# A minibinder against a polyketide cyclase

The target is a polyketide cyclase from Seonamhaeicola sp. S2-3. Its binding site combines a largely hydrophobic helical stretch with neighbouring loops and strands.

Target sequence: MLPNERKAERTAIFSTSPESIFNLITDNRNWKWRSNLKEVQILESAGDNEIFKEIQKKGQAITFKVKSKIPYSRYEIEIIEANGFTGYWTGTLEETDNGGTELTFTEYATIKNPFIKVLSYLFFDLGSTIDQYLGDIAKAIGEEYNKHASDQQK

The starting minibinder, 68 residues long: DDDDEEEFEEDMAAMRFIFNNREDEMEKKGFSPEDERLFVLLFSLFVSIFVFLFFFFNFLRSRRRRRR

Binder helix 1 runs from target N83 past target I116 and F124, while helix 2 lays phenylalanines against target F115, L119 and F123. Target residues are always marked as such; all others are the binder's.

Every complex here is a computed model, and every binding outcome is predicted from those models rather than measured. Each step makes one or more swaps in the parent sequence, the best design so far, and swaps carry forward only when predicted binding improves.

## The two helices and their polar edges

What follows from A14→K/F46→Y, where A14 grazes target Q60, N83, G84 and I116, and F46 rests on target F115 and L119?

Predicted binding is greatly reduced, and the binder cannot be placed reliably. Both swaps bring polar groups toward hydrophobic surface, a plausible cost, though their effects cannot be separated.

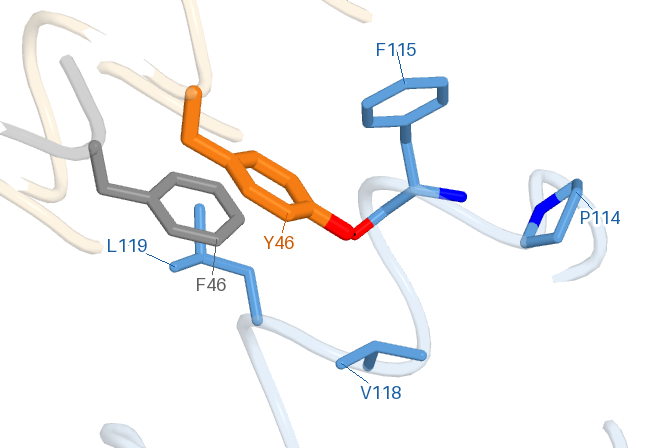
F46→Y beside target F115 and L119, with the old side chain gray, the new one orange and target residues blue. These views use one predicted model apiece and draw its polar contacts as dashes; the text counts only contacts that most of the models share.

E10 brushes target N83, and F39 leans on target F123. How does E10→N/F39→I fare?

Predicted binding is reduced. N10 skims target N83 and G84, and I39 still meets target F123. New contacts elsewhere, including a salt bridge from E23 to target K58, do not compensate. Losing the ring at 39 may be the cost.

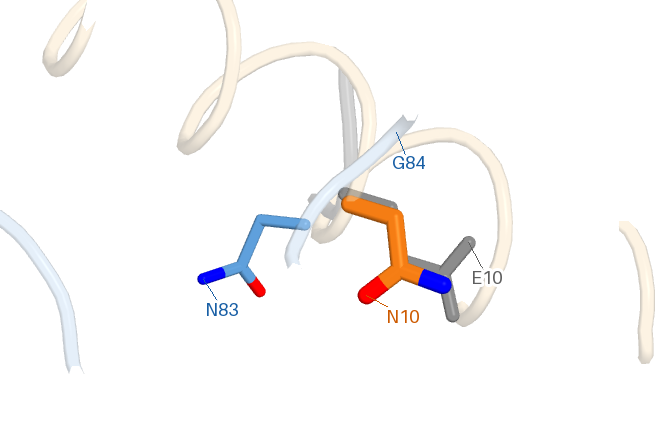
E10→N near target N83 and G84.

D24 on helix 1 only just reaches target K58. What does D24→W do?

It leaves predicted binding essentially unchanged. W24 lies against target K58 and Q132, while F17 loses target Q56. A large ring probably gains little on this polar edge.

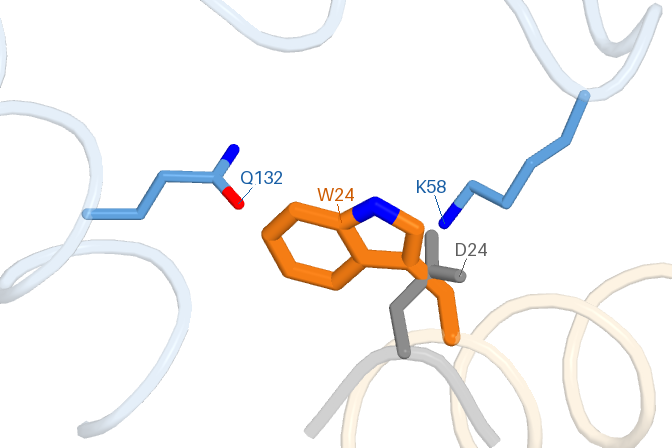
D24→W with target K58 and Q132.

What about N21→L/F46→Y, with N21 against target F124 and F46 against target F115 and L119?

Predicted binding is sharply reduced, with no dependable arrangement of the complex. Tyrosine at 46 is common to this step and the first, which casts suspicion on its hydroxyl without isolating it.

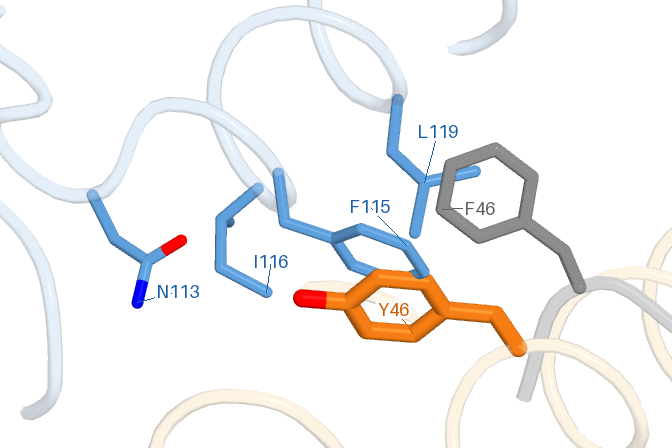
F46→Y, overlaid on the earlier design's pose, near target F115, I116 and L119.

F17 contacts target Q56, Q60 and F124, R22 contacts target F123, and E25 hydrogen-bonds to target S128 near the like charge of target D125. What comes of F17→A/R22→E/E25→A?

The step greatly reduces predicted binding. A17 scarcely reaches target Q60 and F124, E22 keeps target F123, and A25 has no lasting contact. Lost packing at 17 may outweigh both the relief of charge repulsion and a new hydrogen bond from N21 to the backbone of target D125.

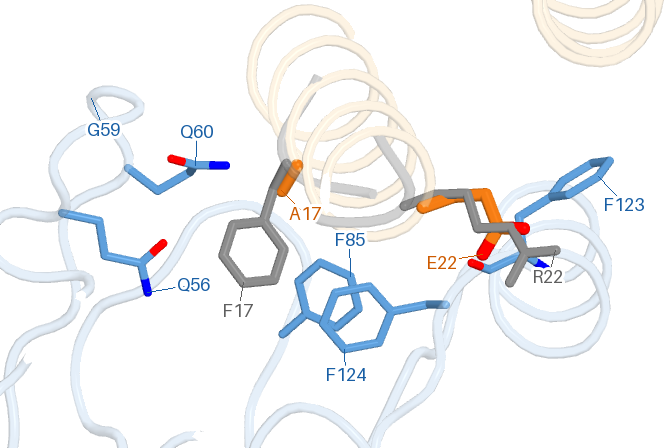
F17→A/R22→E with target Q56, Q60, F123 and F124.

M15 sits on target I116 and L119, E25 beside target D125 and S128, and F50 on target F115. How does the design respond to M15→L/E25→P/F50→Y?

Predicted binding is much reduced, and the binder's position becomes uncertain. Proline may disrupt helix 1, but either swap on the hydrophobic face could contribute.

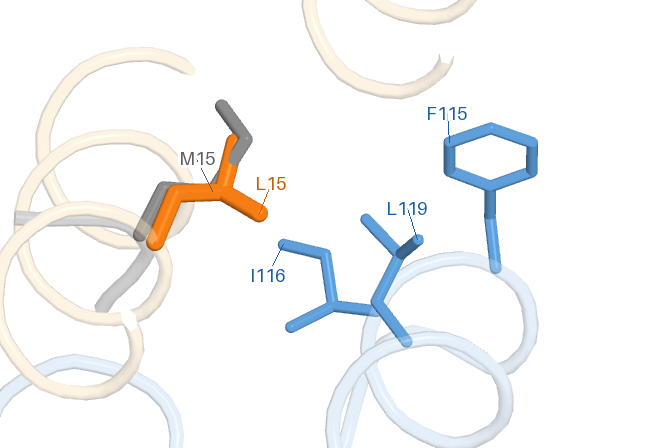
M15→L beside target F115, I116 and L119.

## The patch around target F85 and the ring of target F123

A14 lightly touches target Q60, N83, G84 and I116, while R22 lies along target F123. What is the effect of A14→L/R22→H?

Predicted binding is improved, and this becomes the parent sequence. L14 nestles against target G84, F85, I111 and I116. H22 keeps target F123 and adds a hydrogen bond to its backbone, while F50 gains target I116. Leucine seems to fill space that alanine left open, though either swap could be responsible.

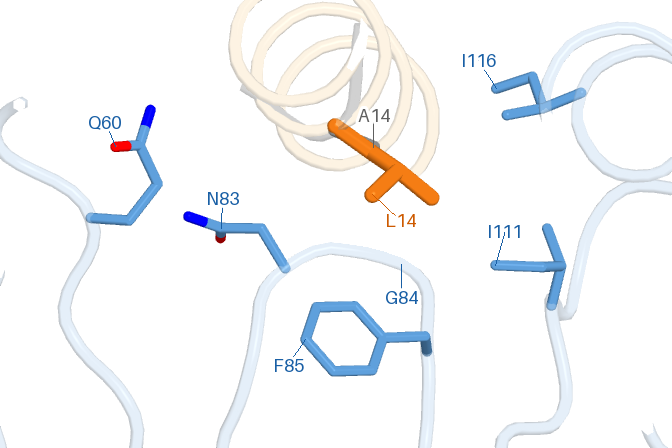
A14→L among target G84, F85, I111 and I116.

F39 on helix 2 meets target F123. What happens with F39→I alone?

Predicted binding is greatly reduced, even though I39 still touches target F123. The contacts alone do not explain this; a branched aliphatic side chain may fit the target's ring less well than phenylalanine does.

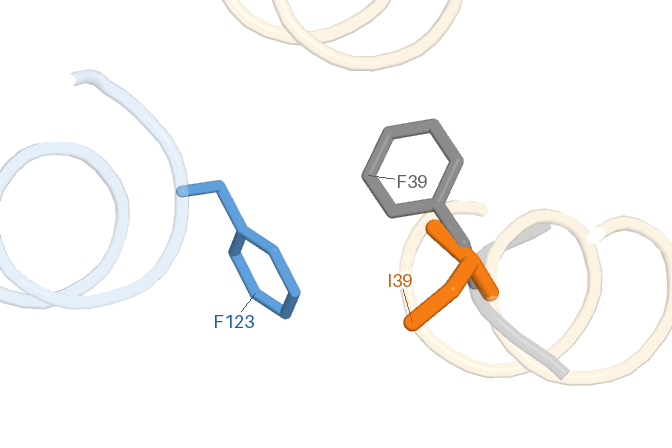
F39→I next to target F123.

Where does L14→I/F39→Y lead, given that L14 contacts target G84, F85, I111 and I116, and F39 contacts target F123?

It leads to far lower predicted binding and no trustworthy placement. Both swaps look conservative, but isoleucine branches closer to the backbone and tyrosine adds a hydroxyl, and either might spoil the fit.

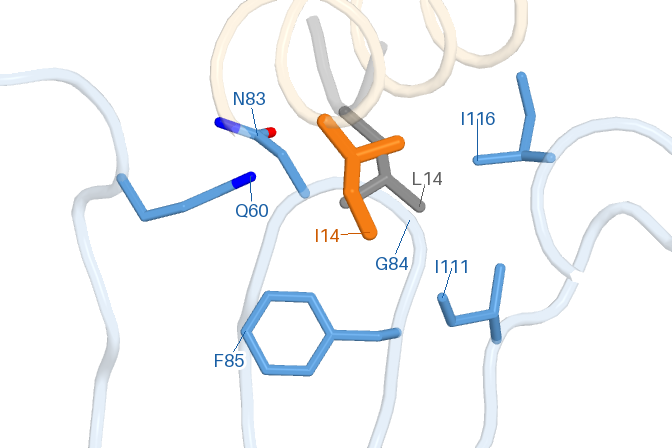
L14→I with target G84, F85, I111 and I116.

## The hydrophobic face of helix 2 and its helix 1 neighbours

L42 grazes target F123, F46 covers target F115, L119 and L122, and F50 covers target F115 and I116. What does L42→I/F46→Y/F50→D bring?

A large reduction in predicted binding follows, and the complex is poorly defined. Aspartate at 50 would put a charge against hydrophobic side chains, and tyrosine at 46 is again a suspect.

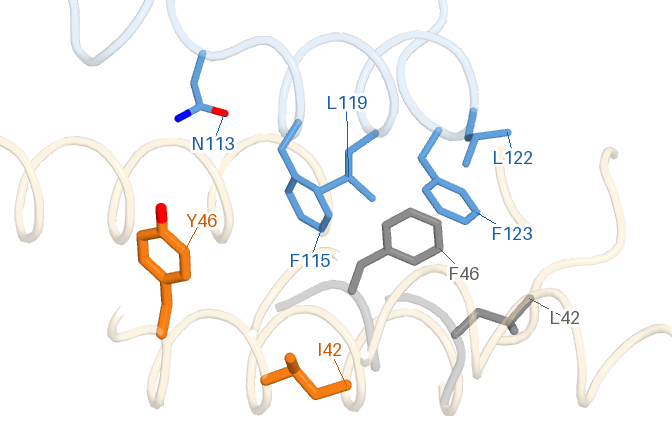
L42→I/F46→Y, overlaid on the earlier design's pose, with target F115, L119, L122 and F123.

E10 touches target N83, H22 hydrogen-bonds to target F123, and F46 lies on target F115, L119 and L122. How does E10→R/H22→P/F46→K turn out?

Predicted binding is severely reduced, with no credible docking arrangement. Proline could distort helix 1 and lacks histidine's hydrogen-bonding side chain, while lysine probably suits the nonpolar surface poorly.

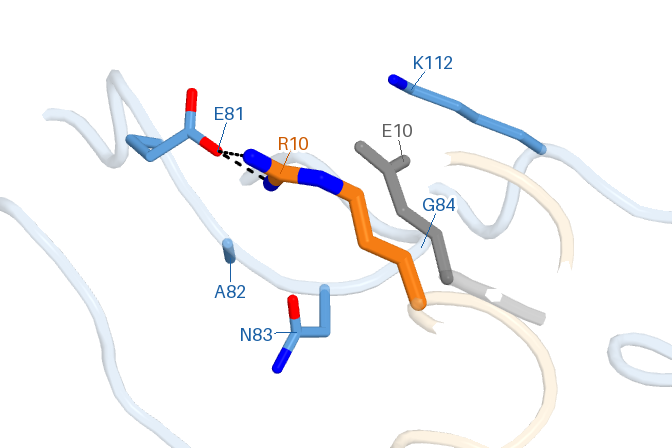
E10→R near target E81, N83 and K112.

What results from A13→P/F39→W/F43→Y, when A13 meets target N83, F39 meets target F123, and F43 spans target L119 and F123?

Predicted binding is strongly reduced, and the model cannot settle on a placement. A helical proline, extra bulk at 39 and a hydroxyl at 43 are all possible causes.

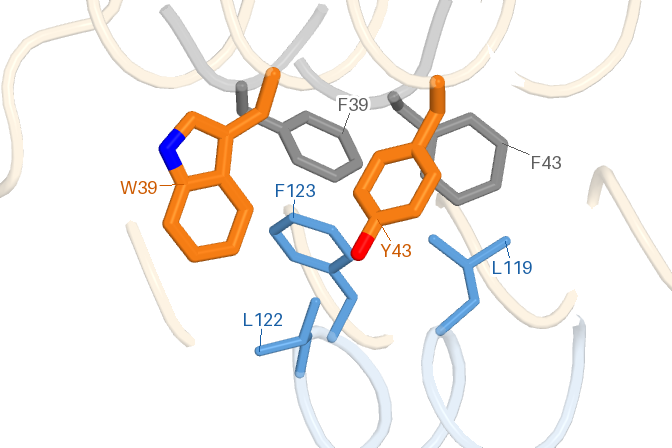
F39→W/F43→Y, overlaid on the earlier design's pose, beside target L119, L122 and F123.

## Around target Q60, F123 and F124

F17 rests against target Q60 and F124, and F39 against target F123. What does F17→N/F39→V change?

It reduces predicted binding. N17 retains only a faint contact with target Q60, while V39 stays on target F123. Both swaps remove a ring, so less hydrophobic surface is probably buried.

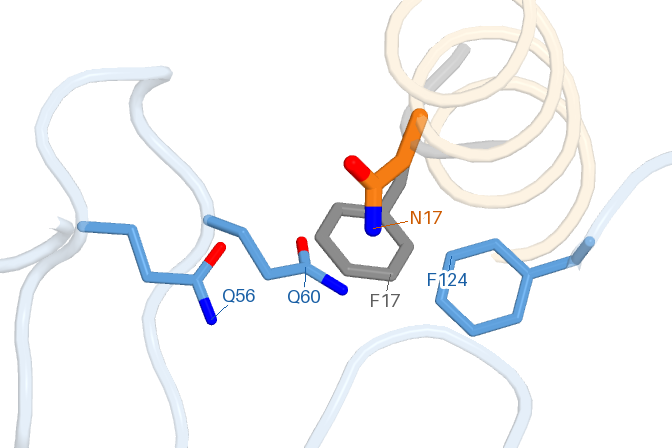
F17→N with target Q56, Q60 and F124.

And what of F39→V by itself, replacing the ring that faces target F123?

Predicted binding is reduced here too. V39 keeps the contact and I18 gains target L119, but F43 loses target F123. Together with the isoleucine result, this suggests that smaller branched side chains cannot stand in for phenylalanine at 39.

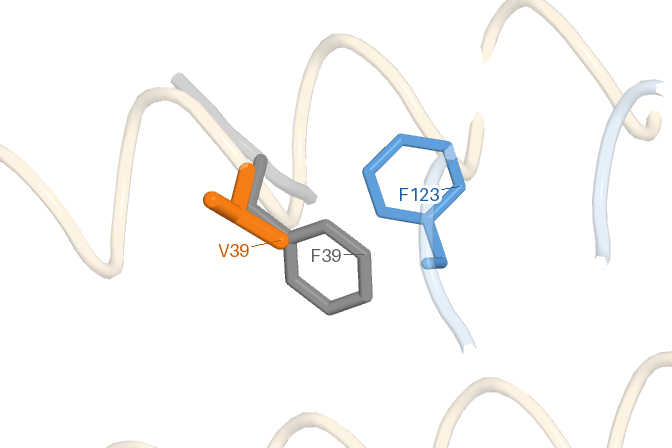
F39→V next to target F123.

How does F17→M compare with the parent sequence, whose F17 touches target Q60 and F124?

This single swap improves predicted binding and joins the parent sequence. M17 keeps both contacts and also reaches target F85. Hydrogen bonds appear between the backbone of A13 and target Q60, and between N21 and the backbone of target D125. Flexible methionine likely reaches hydrophobic surface that the rigid ring missed and that alanine and asparagine are too short to cover.

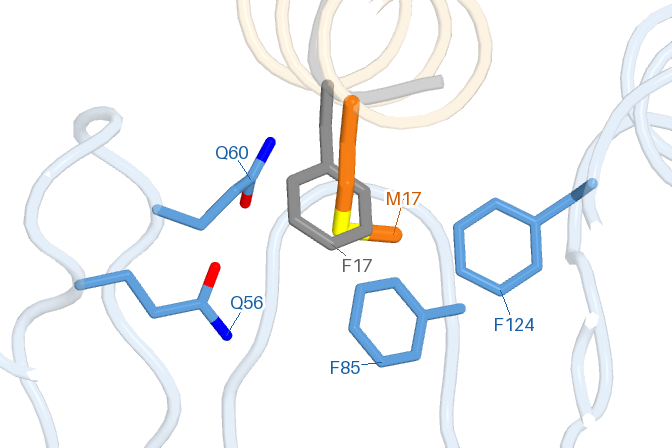
F17→M among target Q60, F85 and F124.

L14 sits against target G84, F85, I111 and I116, H22 hydrogen-bonds to target F123, and F43 contacts target L119 and F123. What follows from L14→I/H22→N/F43→Y?

Predicted binding is greatly reduced, leaving no reliable contacts to inspect. Isoleucine at 14 and tyrosine at 43 both recur from earlier large losses, but neither has been tested alone.

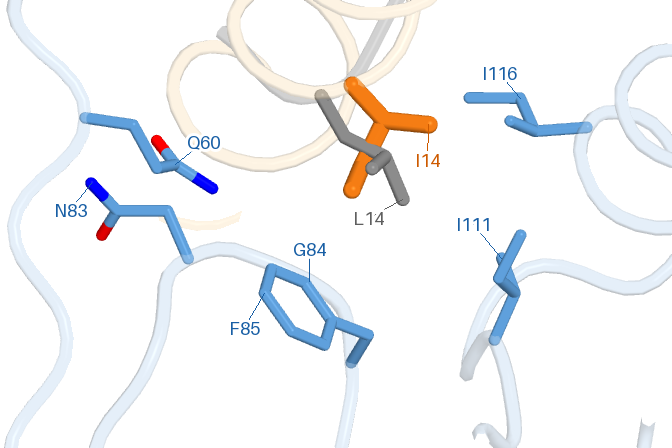
L14→I beside target G84, F85, I111 and I116.

## Target L119 and the loops at target N83 and D125

E10 lies against target N83, and F43 against target L119 and F123. How does E10→P/F43→T fare?

Predicted binding is heavily reduced. P10 keeps target N83, but T43 reaches only target F123. F39 loses target F123 and F46 loses target F115, although D11 and F19 gain contacts. This pattern suggests that the ring at 43 helps seat helix 2, though the proline may also matter.

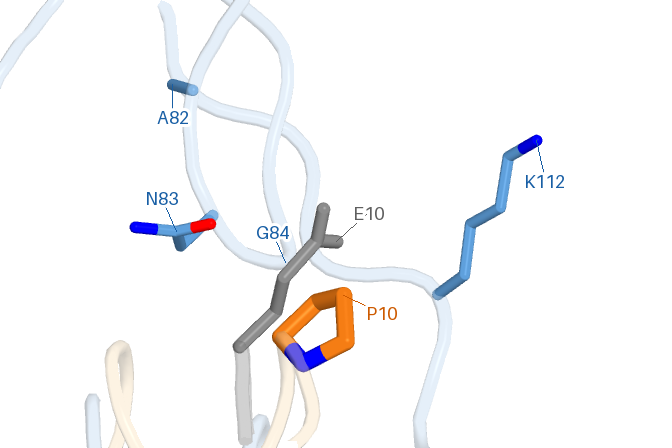
E10→P near target A82, N83 and G84.

D11 touches target I116. N21 contacts target F124 and hydrogen-bonds to target D125 and S128, and F46 covers target F115, L119 and L122. What comes of D11→N/N21→H/F46→L?

Predicted binding is improved, and all three swaps enter the parent sequence. N11 stays on target I116. H21 lies against target F124 and D125, keeping the hydrogen bond to the latter's backbone. L46 meets target L119 and F123, and I18 gains target L119. Removing a charge beside nonpolar surface or broadening the contact at 21 may help, but no swap is isolated. Position 46 can apparently do without a ring when it stays hydrophobic.

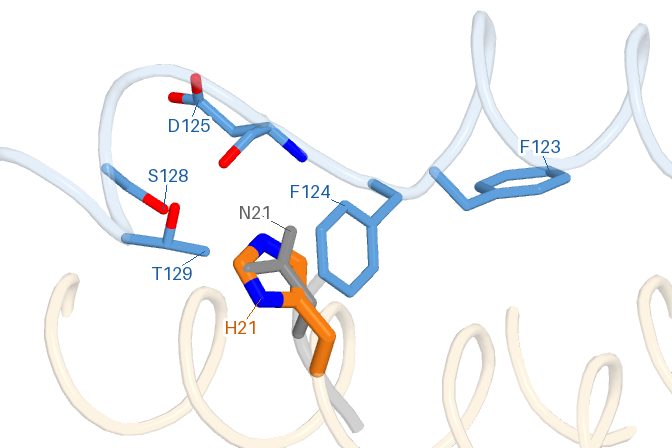
N21→H with target F124, D125 and S128.

E10 contacts target N83, E25 sits near the like charge of target D125, and K28 has no stable partner on the target. What does E10→Q/E25→R/K28→A do?

Predicted binding is about unchanged, so the parent sequence stays. Q10 keeps target N83, and R25 forms a salt bridge with target D125. The charge pair may be too exposed to water to add much, or the other swaps may offset it.

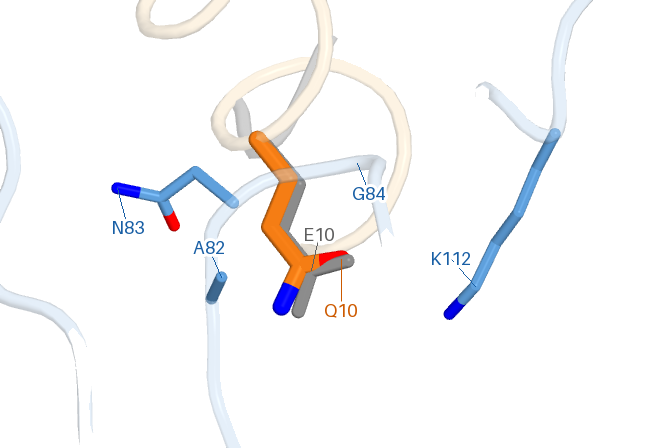
E10→Q near target N83, G84 and K112.

## The whole interface

The best design carries D11→N/A14→L/F17→M/N21→H/R22→H/F46→L. Its predicted binding is greatly improved over the start, and its interface is modelled with confidence.

Final sequence: DDDDEEEFEENMALMRMIFNHHEDEMEKKGFSPEDERLFVLLFSLLVSIFVFLFFFFNFLRSRRRRRR

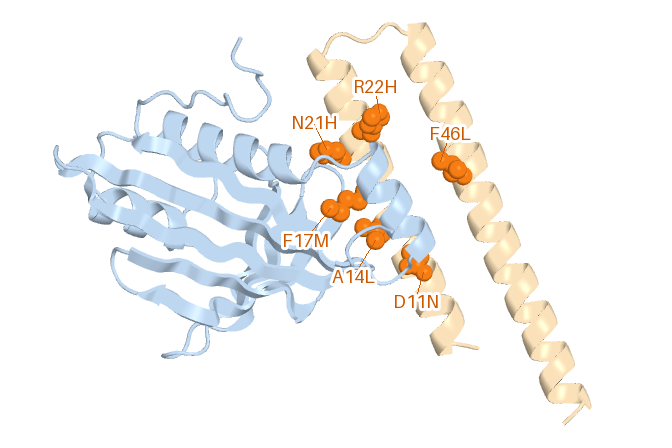
The final complex, with the target pale blue, the binder pale orange and side chains that differ from the start as orange spheres.

The predictions favor a continuous hydrophobic face across both helices. On helix 1, that means leucine at 14 against target F85, I111 and I116, and flexible methionine at 17 between target Q60, F85 and F124. M15 and I18 cover the target's hydrophobic helix. Histidines at 21 and 22 combine packing with hydrogen bonds to the target backbone, although each arrived alongside other swaps.

On helix 2, the predictions favor phenylalanine at 39 against target F123, where isoleucine and valine each reduce predicted binding. Evidence from combined swaps also supports keeping F43 and F50, with a nonpolar side chain such as leucine at 46.

The predictions disfavor designs with hydroxyls or charges on that face, prolines in helix 1, isoleucine at 14 or short side chains at 17, all judged from steps with several swaps. At the polar edge, designs adding bulk at 24 or a salt bridge at 25 show no clear gain in predicted binding.